# Reshaping a nanobody interface against Immunity protein 53

The starting design was a 122-residue nanobody (VHH), modelled against the strands and adjoining loops of Immunity protein 53 from Nocardioidaceae. The target sequence may represent just one domain.

Target sequence: MLNYLDLLMEWTQDWNGVGRPGPSARAQLGDANVEKPSAWLVLEGEDAAGQLTVWDSGECELEAYRVADGAVVMLEHRDLSTAEDLWSACQALVVACGGTTG

Starting nanobody: QVQLQESGGGLVQAGGSLRLSCAVSGSISGVRVFGWYRQAPGKQREFVASILPFGLLIYRDSVKGRFTISRDNAKNTVYLQMNSLKPEDTAVYYCNAKSANAENRNALDDYWGQGTQVTVSS

In silico complex, binder last:
Amino acid sequence: MLNYLDLLMEWTQDWNGVGRPGPSARAQLGDANVEKPSAWLVLEGEDAAGQLTVWDSGECELEAYRVADGAVVMLEHRDLSTAEDLWSACQALVVACGGTTG
Amino acid sequence: QVQLQESGGGLVQAGGSLRLSCAVSGSISGVRVFGWYRQAPGKQREFVASILPFGLLIYRDSVKGRFTISRDNAKNTVYLQMNSLKPEDTAVYYCNAKSANAENRNALDDYWGQGTQVTVSS
């Protein structure tokens, strides 16, 4: 059984351990004493900022906004089935916040 | 259906301060983003400040350090505190809300107030 919350925290730690230009990242676990625990990742880039929320069910929401005017850059809902699905969602948020996947 | 009403505009001397208020009513629970925009005569409407849903406050560079956006959830009111005002801040200020679209989860609808005039004299 995949633990999407732990995987998100691990992705964020790995992202912050790489010395490169790109959006800054912070992640947080939500309240563990609820029926549907979640975690979220916030990316802040020079031109856009966004959030990925994942629930332990595999439901995932992505949203990103342009810093210059708050316009929506991304608003997506995904249902994750694999760790690779989560990595793909994180990479999409990086790109939306002005980062590169390379 | 979100209704927005601005207040607090007026005439002020350069270097002075104003606080704008935006009373928010209607279907408030779906609102993802609150913002302030402004439009000077003969110019395009421009972004001033926003509150993003994850608590990040964003500002136009020219107002950073002088303007502060905030929200009082108990009063359903969004504020723009404007300090160290300059003549170039003269504009009609508009409150904006971006709210979730019930029929398309990948869309937000924009709602606008009627605007409040801010005039900064030298």

Numbering is sequential along each chain, with no antibody scheme applied. All structures and binding effects here are model predictions, and experiments might show something different.

The binder's CDR2 lay across the strands, with Phe54 against target Val42, Ala49, Gly50, Gln51 and Tyr65. Binder Val33, Leu52 and Pro53 also gathered around that tyrosine, while binder Arg32 formed a salt bridge with target Glu63. CDR3 reached target Val72, Leu75 and His77, and the framework met the target loop at Ala68 and Asp69.

Each step made one or more replacements in the reference, meaning the best binder up to that point, and was compared with it.

## Step 1: Position 54

Changing phenylalanine 54 to tyrosine in CDR2 was predicted to be harmful. The new ring lay against target Trp40 and Gln51, giving up Val42, Ala49, Gly50 and Tyr65. The pose shifted, and binder Pro53 also lost target Tyr65. The added hydroxyl may have been hard to accommodate in the original, largely nonpolar site. The starting design remained the reference.

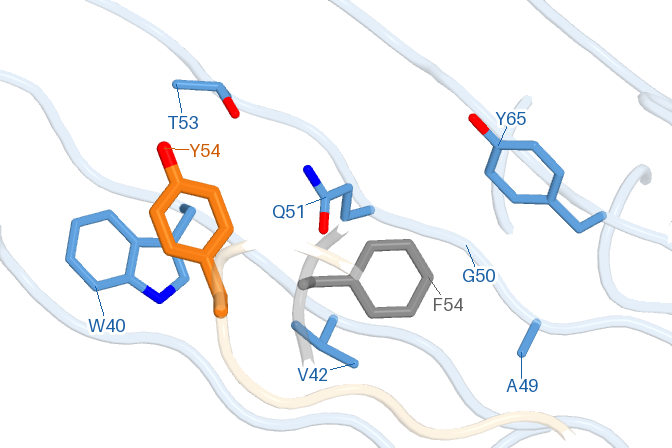
Phenylalanine 54 (old side chain, gray) to tyrosine (new, orange), with target residues including Trp40, Gln51 and Tyr65 in blue. Dashes in these pictures mark polar contacts in a single prediction; some don't hold up in repeat predictions, and the text doesn't count them.

## Step 2: Position 54

With phenylalanine 54 to leucine, predicted affinity fell sharply. The variant could not be placed reliably on the target, so its contacts were unknown. Leucine is hydrophobic but lacks a broad, flat face, which suggested that ring shape mattered here. It was discarded.

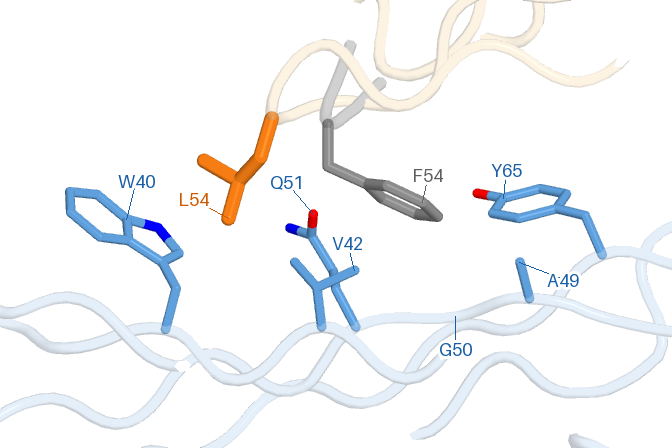
Phenylalanine 54 to leucine, shown with target Val42, Gln51 and Tyr65.

## Step 3: Position 58

Isoleucine 58 to leucine, also in CDR2, was predicted to be harmless, with no clear gain. Both isomers rested against target Val67, which apparently accepted either branching pattern. The reference kept isoleucine.

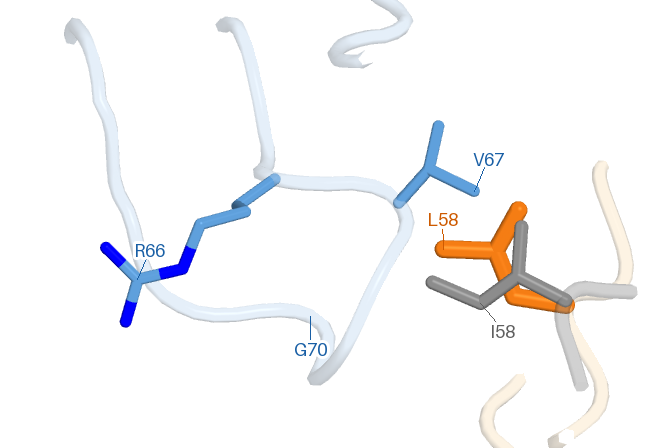
Isoleucine 58 to leucine, beside target Arg66, Val67 and Gly70.

## Step 4: Positions 53, 54, 58 and 108

Proline 53 to arginine, phenylalanine 54 to tyrosine, isoleucine 58 to leucine and leucine 108 to phenylalanine were together predicted to stabilize the complex.

Binder Tyr54 again sat against target Trp40 and Gln51, but now also hydrogen-bonded to Thr53. In CDR3, Phe108 kept the leucine's contacts with target Val72 and Leu75 and extended to Tyr65, which binder positions 53 and 54 had vacated. Binder Arg53 only grazed target Gln51, and Leu58 made light contact around target Val67.

Tyrosine had been predicted to hurt alone, so its value may have depended on these neighbours, though no single replacement could be credited. All four entered the new reference.

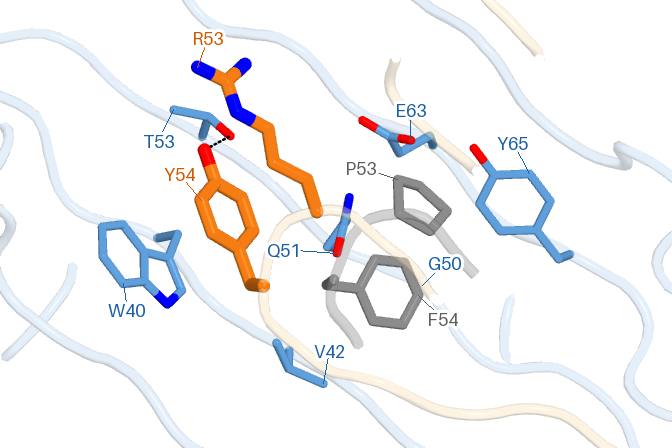
Phenylalanine 54 to tyrosine and proline 53 to arginine, with target Trp40, Gln51, Thr53 and Tyr65.

## Step 5: Position 106

Predicted affinity held level with asparagine 106 to serine in CDR3. Asparagine had hydrogen-bonded to the backbone of target His77, whereas the shorter serine merely brushed Leu75, Glu76 and His77. That bond seemed dispensable, at least with a small polar substitute. The reference was unchanged.

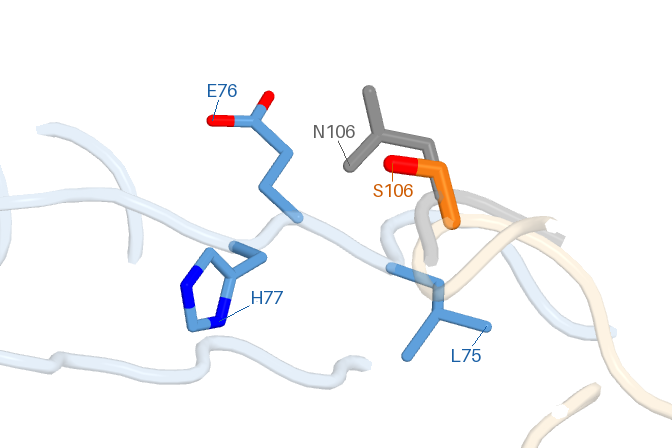
Asparagine 106 to serine, near target Leu75, Glu76 and His77.

## Step 6: Position 32

Arginine 32 to tyrosine in CDR1 was expected neither to help nor to hurt. Salt bridges to target Glu61 and Glu63 gave way to ring contacts with Glu63 and Leu75. Elsewhere, binder Tyr54 gained a backbone hydrogen bond with target Gln51, while binder Phe108 lost target Tyr65. These exchanges may have cancelled out, and arginine stayed.

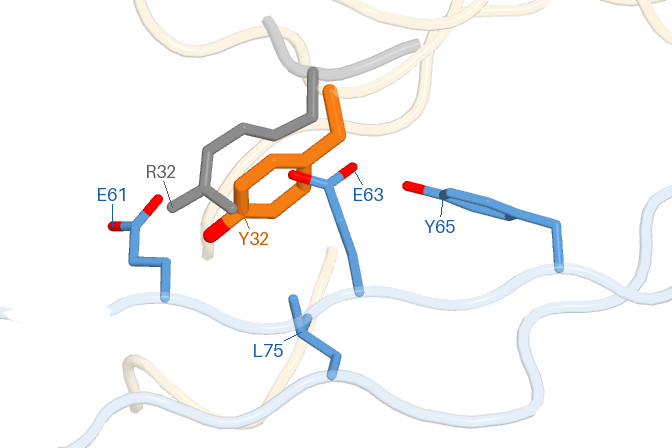
Arginine 32 to tyrosine, with target Glu61, Glu63 and Leu75.

## Step 7: Positions 52, 58, 59 and 106

The combination of leucine 52 to glutamine, leucine 58 to valine, tyrosine 59 to lysine and asparagine 106 to alanine was predicted to destabilize the complex severely.

Binder Leu52 had lain against target Gln51 and Tyr65, while glutamine instead hydrogen-bonded to Gln51 and Glu63. Binder Val58 met target Val67, and position 59 stayed peripheral. The binder lost its bonds from position 106 to target His77 and from Tyr54 to target Thr53, along with Phe108's contact with target Tyr65. New polar bonds may have been poor compensation for uncovering that ring, but the causes could not be separated. The set was dropped.

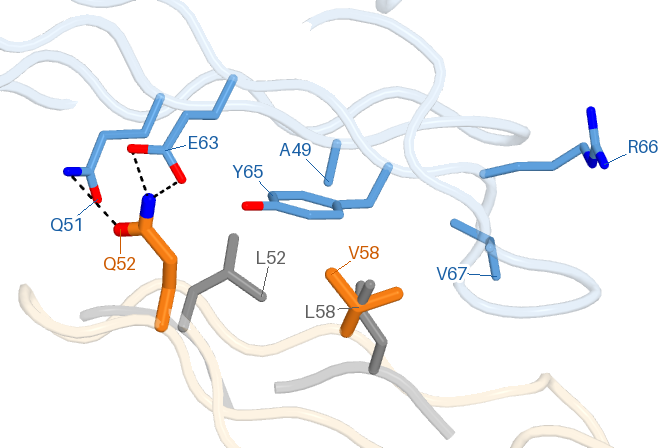
Leucine 58 to valine and leucine 52 to glutamine, with target Gln51, Glu63, Tyr65 and Val67.

## Step 8: Position 56

Predicted affinity rose with leucine 56 to isoleucine in CDR2. Both side chains touched target Val42, Glu44 and Ala49, but neighbouring binder Tyr54 gained contact with target Val42 and a backbone hydrogen bond with Gln51. Isoleucine branches closer to the backbone, which may have seated the loop more snugly on the strands. This became the reference.

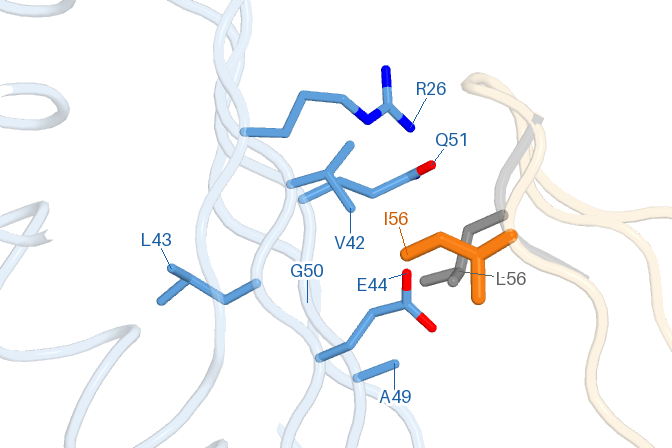
Leucine 56 to isoleucine, among target Val42, Glu44 and Ala49.

## Step 9: Positions 30, 54, 106 and 107

Glycine 30 to asparagine, tyrosine 54 to phenylalanine, asparagine 106 to tyrosine and alanine 107 to arginine were jointly expected to hurt.

Binder Phe54 stayed against target Trp40 and Gln51, but lost Val42 and the hydrogen bonds to Gln51 and Thr53. Binder Tyr106 lost the bond to target His77. Position 30 had no lasting target contact either way, and position 107 still only skimmed target Leu75. The missing bonds were a plausible cause, though none was tested alone here. Nothing was carried forward.

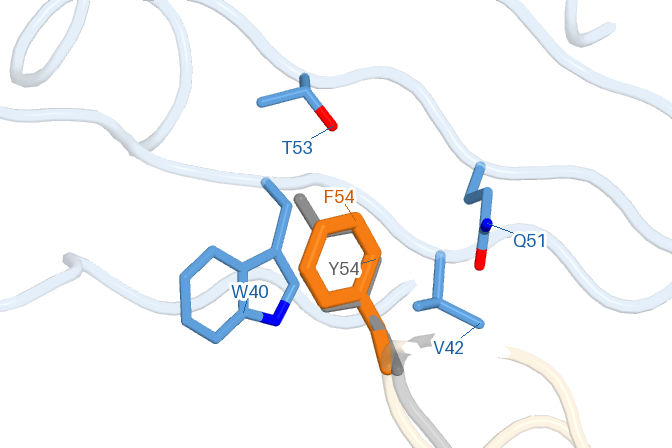
Tyrosine 54 to phenylalanine, with target Trp40, Val42, Gln51 and Thr53.

## Step 10: Position 100

Alanine 100 to leucine in CDR3 was predicted to be helpful. Alanine had made no consistent contact, whereas leucine reached target Leu75 and His77. Covering that surface with a larger nonpolar side chain probably outweighed the loss of binder Arg32's salt bridge to target Glu63 and binder Tyr54's contact with target Val42. Leu100 joined the reference.

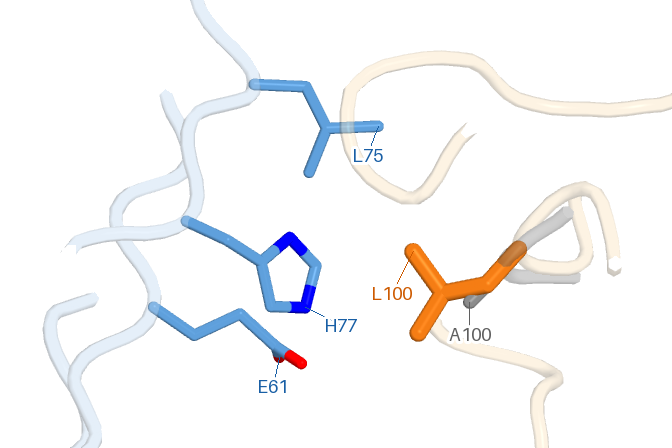
Alanine 100 to leucine, with target Glu61, Leu75 and His77.

## Step 11: Position 54

Tyrosine 54 to leucine brought a large fall in predicted affinity. Leucine kept target Trp40 and the backbone bond with Gln51, and added Val42, but could not hydrogen-bond to Thr53. Binder Arg53 took up that threonine and gave up the salt bridge it had by then formed with target Glu61. As in step 2, an aliphatic chain seemed a poor substitute for a ring. Tyrosine was retained.

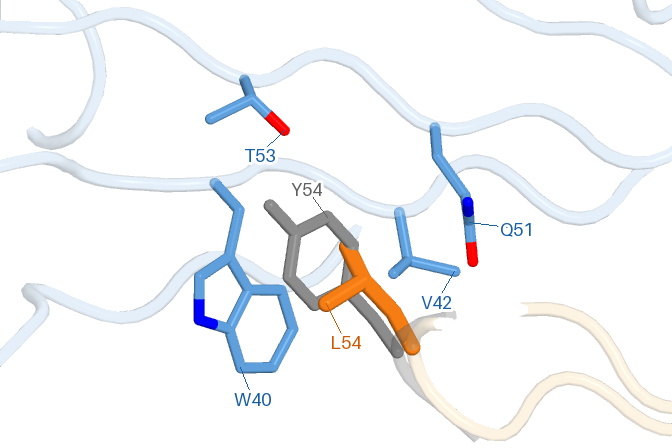
Tyrosine 54 to leucine, with target Trp40, Gln51 and Thr53.

## Step 12: Position 58

Leucine 58 to tyrosine was predicted to be very harmful. The ring left target Val67 for Ala49. Binder Ile56 lost target Glu44 and Ala49, and binder Tyr54 lost its backbone bond with target Gln51. A site that accepted leucine and isoleucine was probably too tight for tyrosine, which disturbed the rest of CDR2. Leucine stayed.

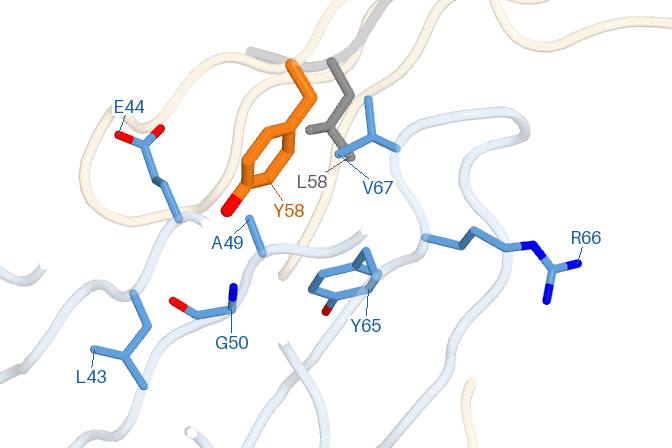
Leucine 58 to tyrosine, with target Glu44, Ala49 and Val67.

## Step 13: Positions 34, 104, 106 and 107

Together, phenylalanine 34 to tyrosine, asparagine 104 to aspartate, asparagine 106 to serine and alanine 107 to arginine left predicted affinity about where it was. Binder positions 34 and 104 had no persistent target contacts before or after, and 107 remained at the fringe of target Leu75. Serine again gave up the bond to target His77 without evident cost. The reference stood.

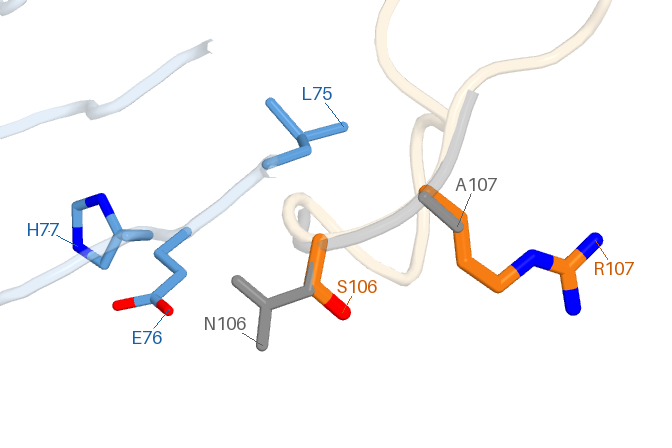
Asparagine 106 to serine and alanine 107 to arginine, near target Leu75, Glu76 and His77.

## Step 14: Position 106

Asparagine 106 to leucine was predicted to destabilize the complex. Leucine lost the backbone bond to target His77 and only brushed Leu75. Binder Arg32 and Arg105 gained salt bridges to target Glu63 and Glu61, respectively, without rescuing the result. Since serine had been tolerated, the lost bond alone was an unlikely explanation. Leaving a hydrophobic side chain with little to cover may have been the problem. Asparagine was kept.

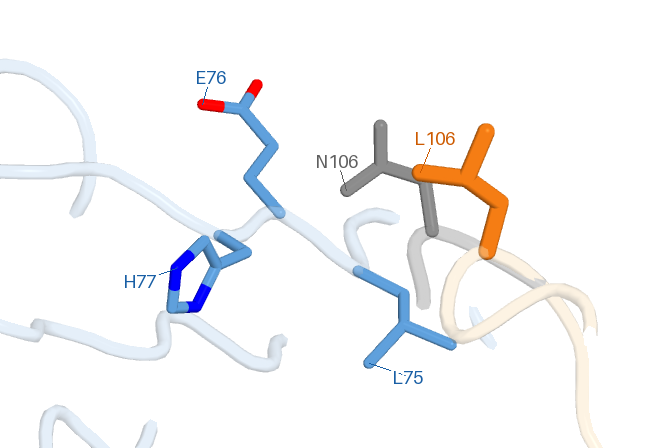
Asparagine 106 to leucine, beside target Leu75, Glu76 and His77.

## Step 15: Positions 53, 54, 56 and 108

Arginine 53 to proline, tyrosine 54 to phenylalanine, isoleucine 56 to leucine and phenylalanine 108 to leucine, all returns to starting residues, were expected to hurt badly.

Binder Pro53 and Phe54 moved back against target Tyr65, abandoning the Glu61 salt bridge and the Gln51 and Thr53 hydrogen bonds. Binder Leu56 had only light contact with target Glu44 and Ala49, and binder Leu108 fell short of target Tyr65. This supported the newer arrangement as a group, and the reference kept it.

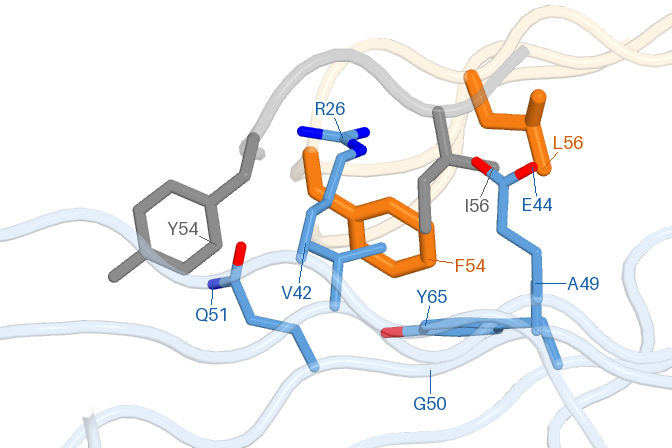
Tyrosine 54 to phenylalanine and isoleucine 56 to leucine, with target Val42, Glu44, Gln51 and Tyr65.

## Step 16: Position 32

Arginine 32 to histidine was predicted to be harmless. Histidine traded the salt bridge with target Glu61 for a hydrogen bond and kept contact with Glu63. As in step 6, a full positive charge seemed unnecessary here. With no clear gain, arginine remained.

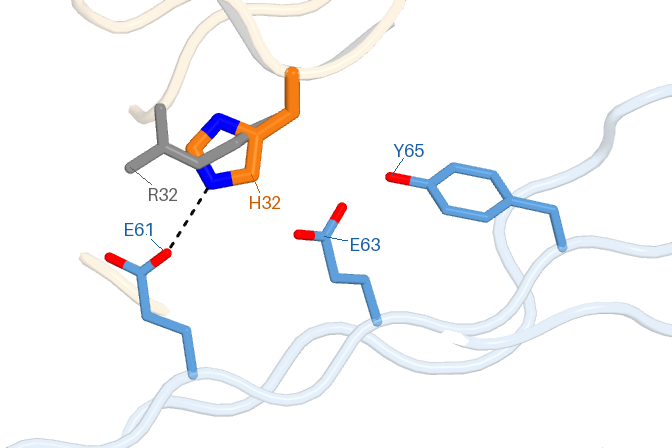
Arginine 32 to histidine, with target Glu61, Glu63 and Tyr65.

## Step 17: Positions 52, 54, 55 and 108

Predicted affinity fell steeply when leucine 52 to phenylalanine, tyrosine 54 to methionine, glycine 55 to aspartate and phenylalanine 108 to asparagine were combined. No dependable binding arrangement emerged, so contacts could not explain the result. The set removed the binder rings that had met target Trp40 and Tyr65, and added bulk and charge near target Gln51. Any of these might have contributed, and none was kept.

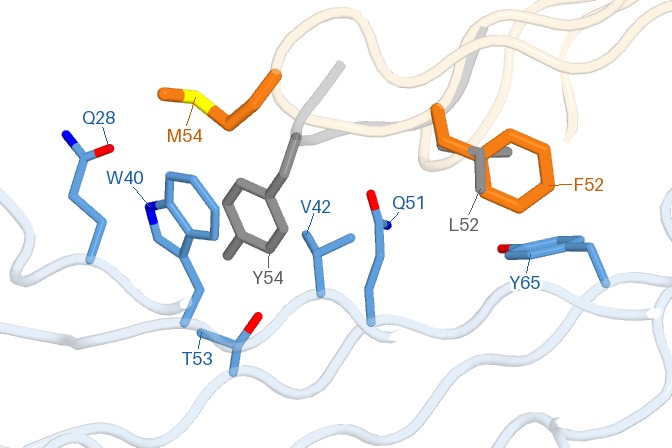
Tyrosine 54 to methionine and leucine 52 to phenylalanine, laid onto the earlier design's pose with target Trp40, Gln51, Thr53 and Tyr65.

## The final design and what this target wants

The best design overall came from step 10, carrying Arg53, Tyr54, Ile56, Leu58, Leu100 and Phe108. Its interface was modelled with confidence, and its predicted binding was far better than the starting design's.

Final nanobody: QVQLQESGGGLVQAGGSLRLSCAVSGSISGVRVFGWYRQAPGKQREFVASILRYGILLYRDSVKGRFTISRDNAKNTVYLQMNSLKPEDTAVYYCNAKSLNAENRNAFDDYWGQGTQVTVSS

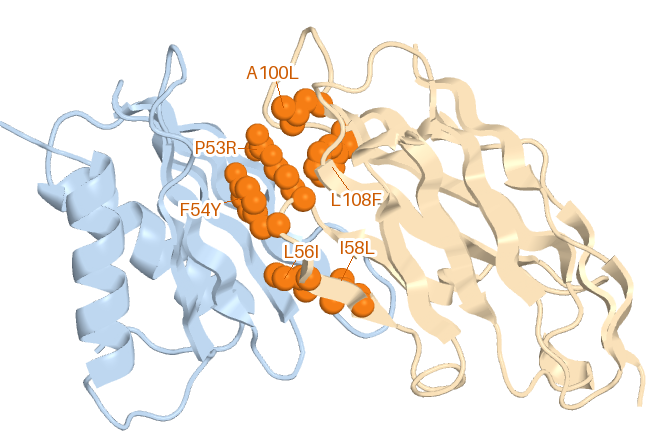
The whole final complex, with the target in pale blue, the binder in pale orange and side chains that differ from the start as orange spheres.

The predictions favored a closely fitted CDR2. Binder position 54 needed an aromatic ring. Tyrosine, lying against target Trp40 and Gln51 and bonding to Thr53, was favored only in the company of other replacements, including Arg53, which ended up paired with target Glu61. Isoleucine suited binder position 56, over target Val42, Glu44 and Ala49, and either leucine or isoleucine suited position 58, against target Val67.

They also favored nonpolar cover for target Tyr65, Val72, Leu75 and His77. Binder Val33, Leu52 and Phe108 shared this role with Leu100, whose predicted benefit was seen on its own. Binder position 32 was more permissive, accepting arginine, tyrosine or histidine, while position 106 did best with a small polar residue, asparagine or serine.

The binder replacements to avoid, by these predictions, were leucine in place of the ring at 54, bulky tyrosine at 58 and leucine at 106.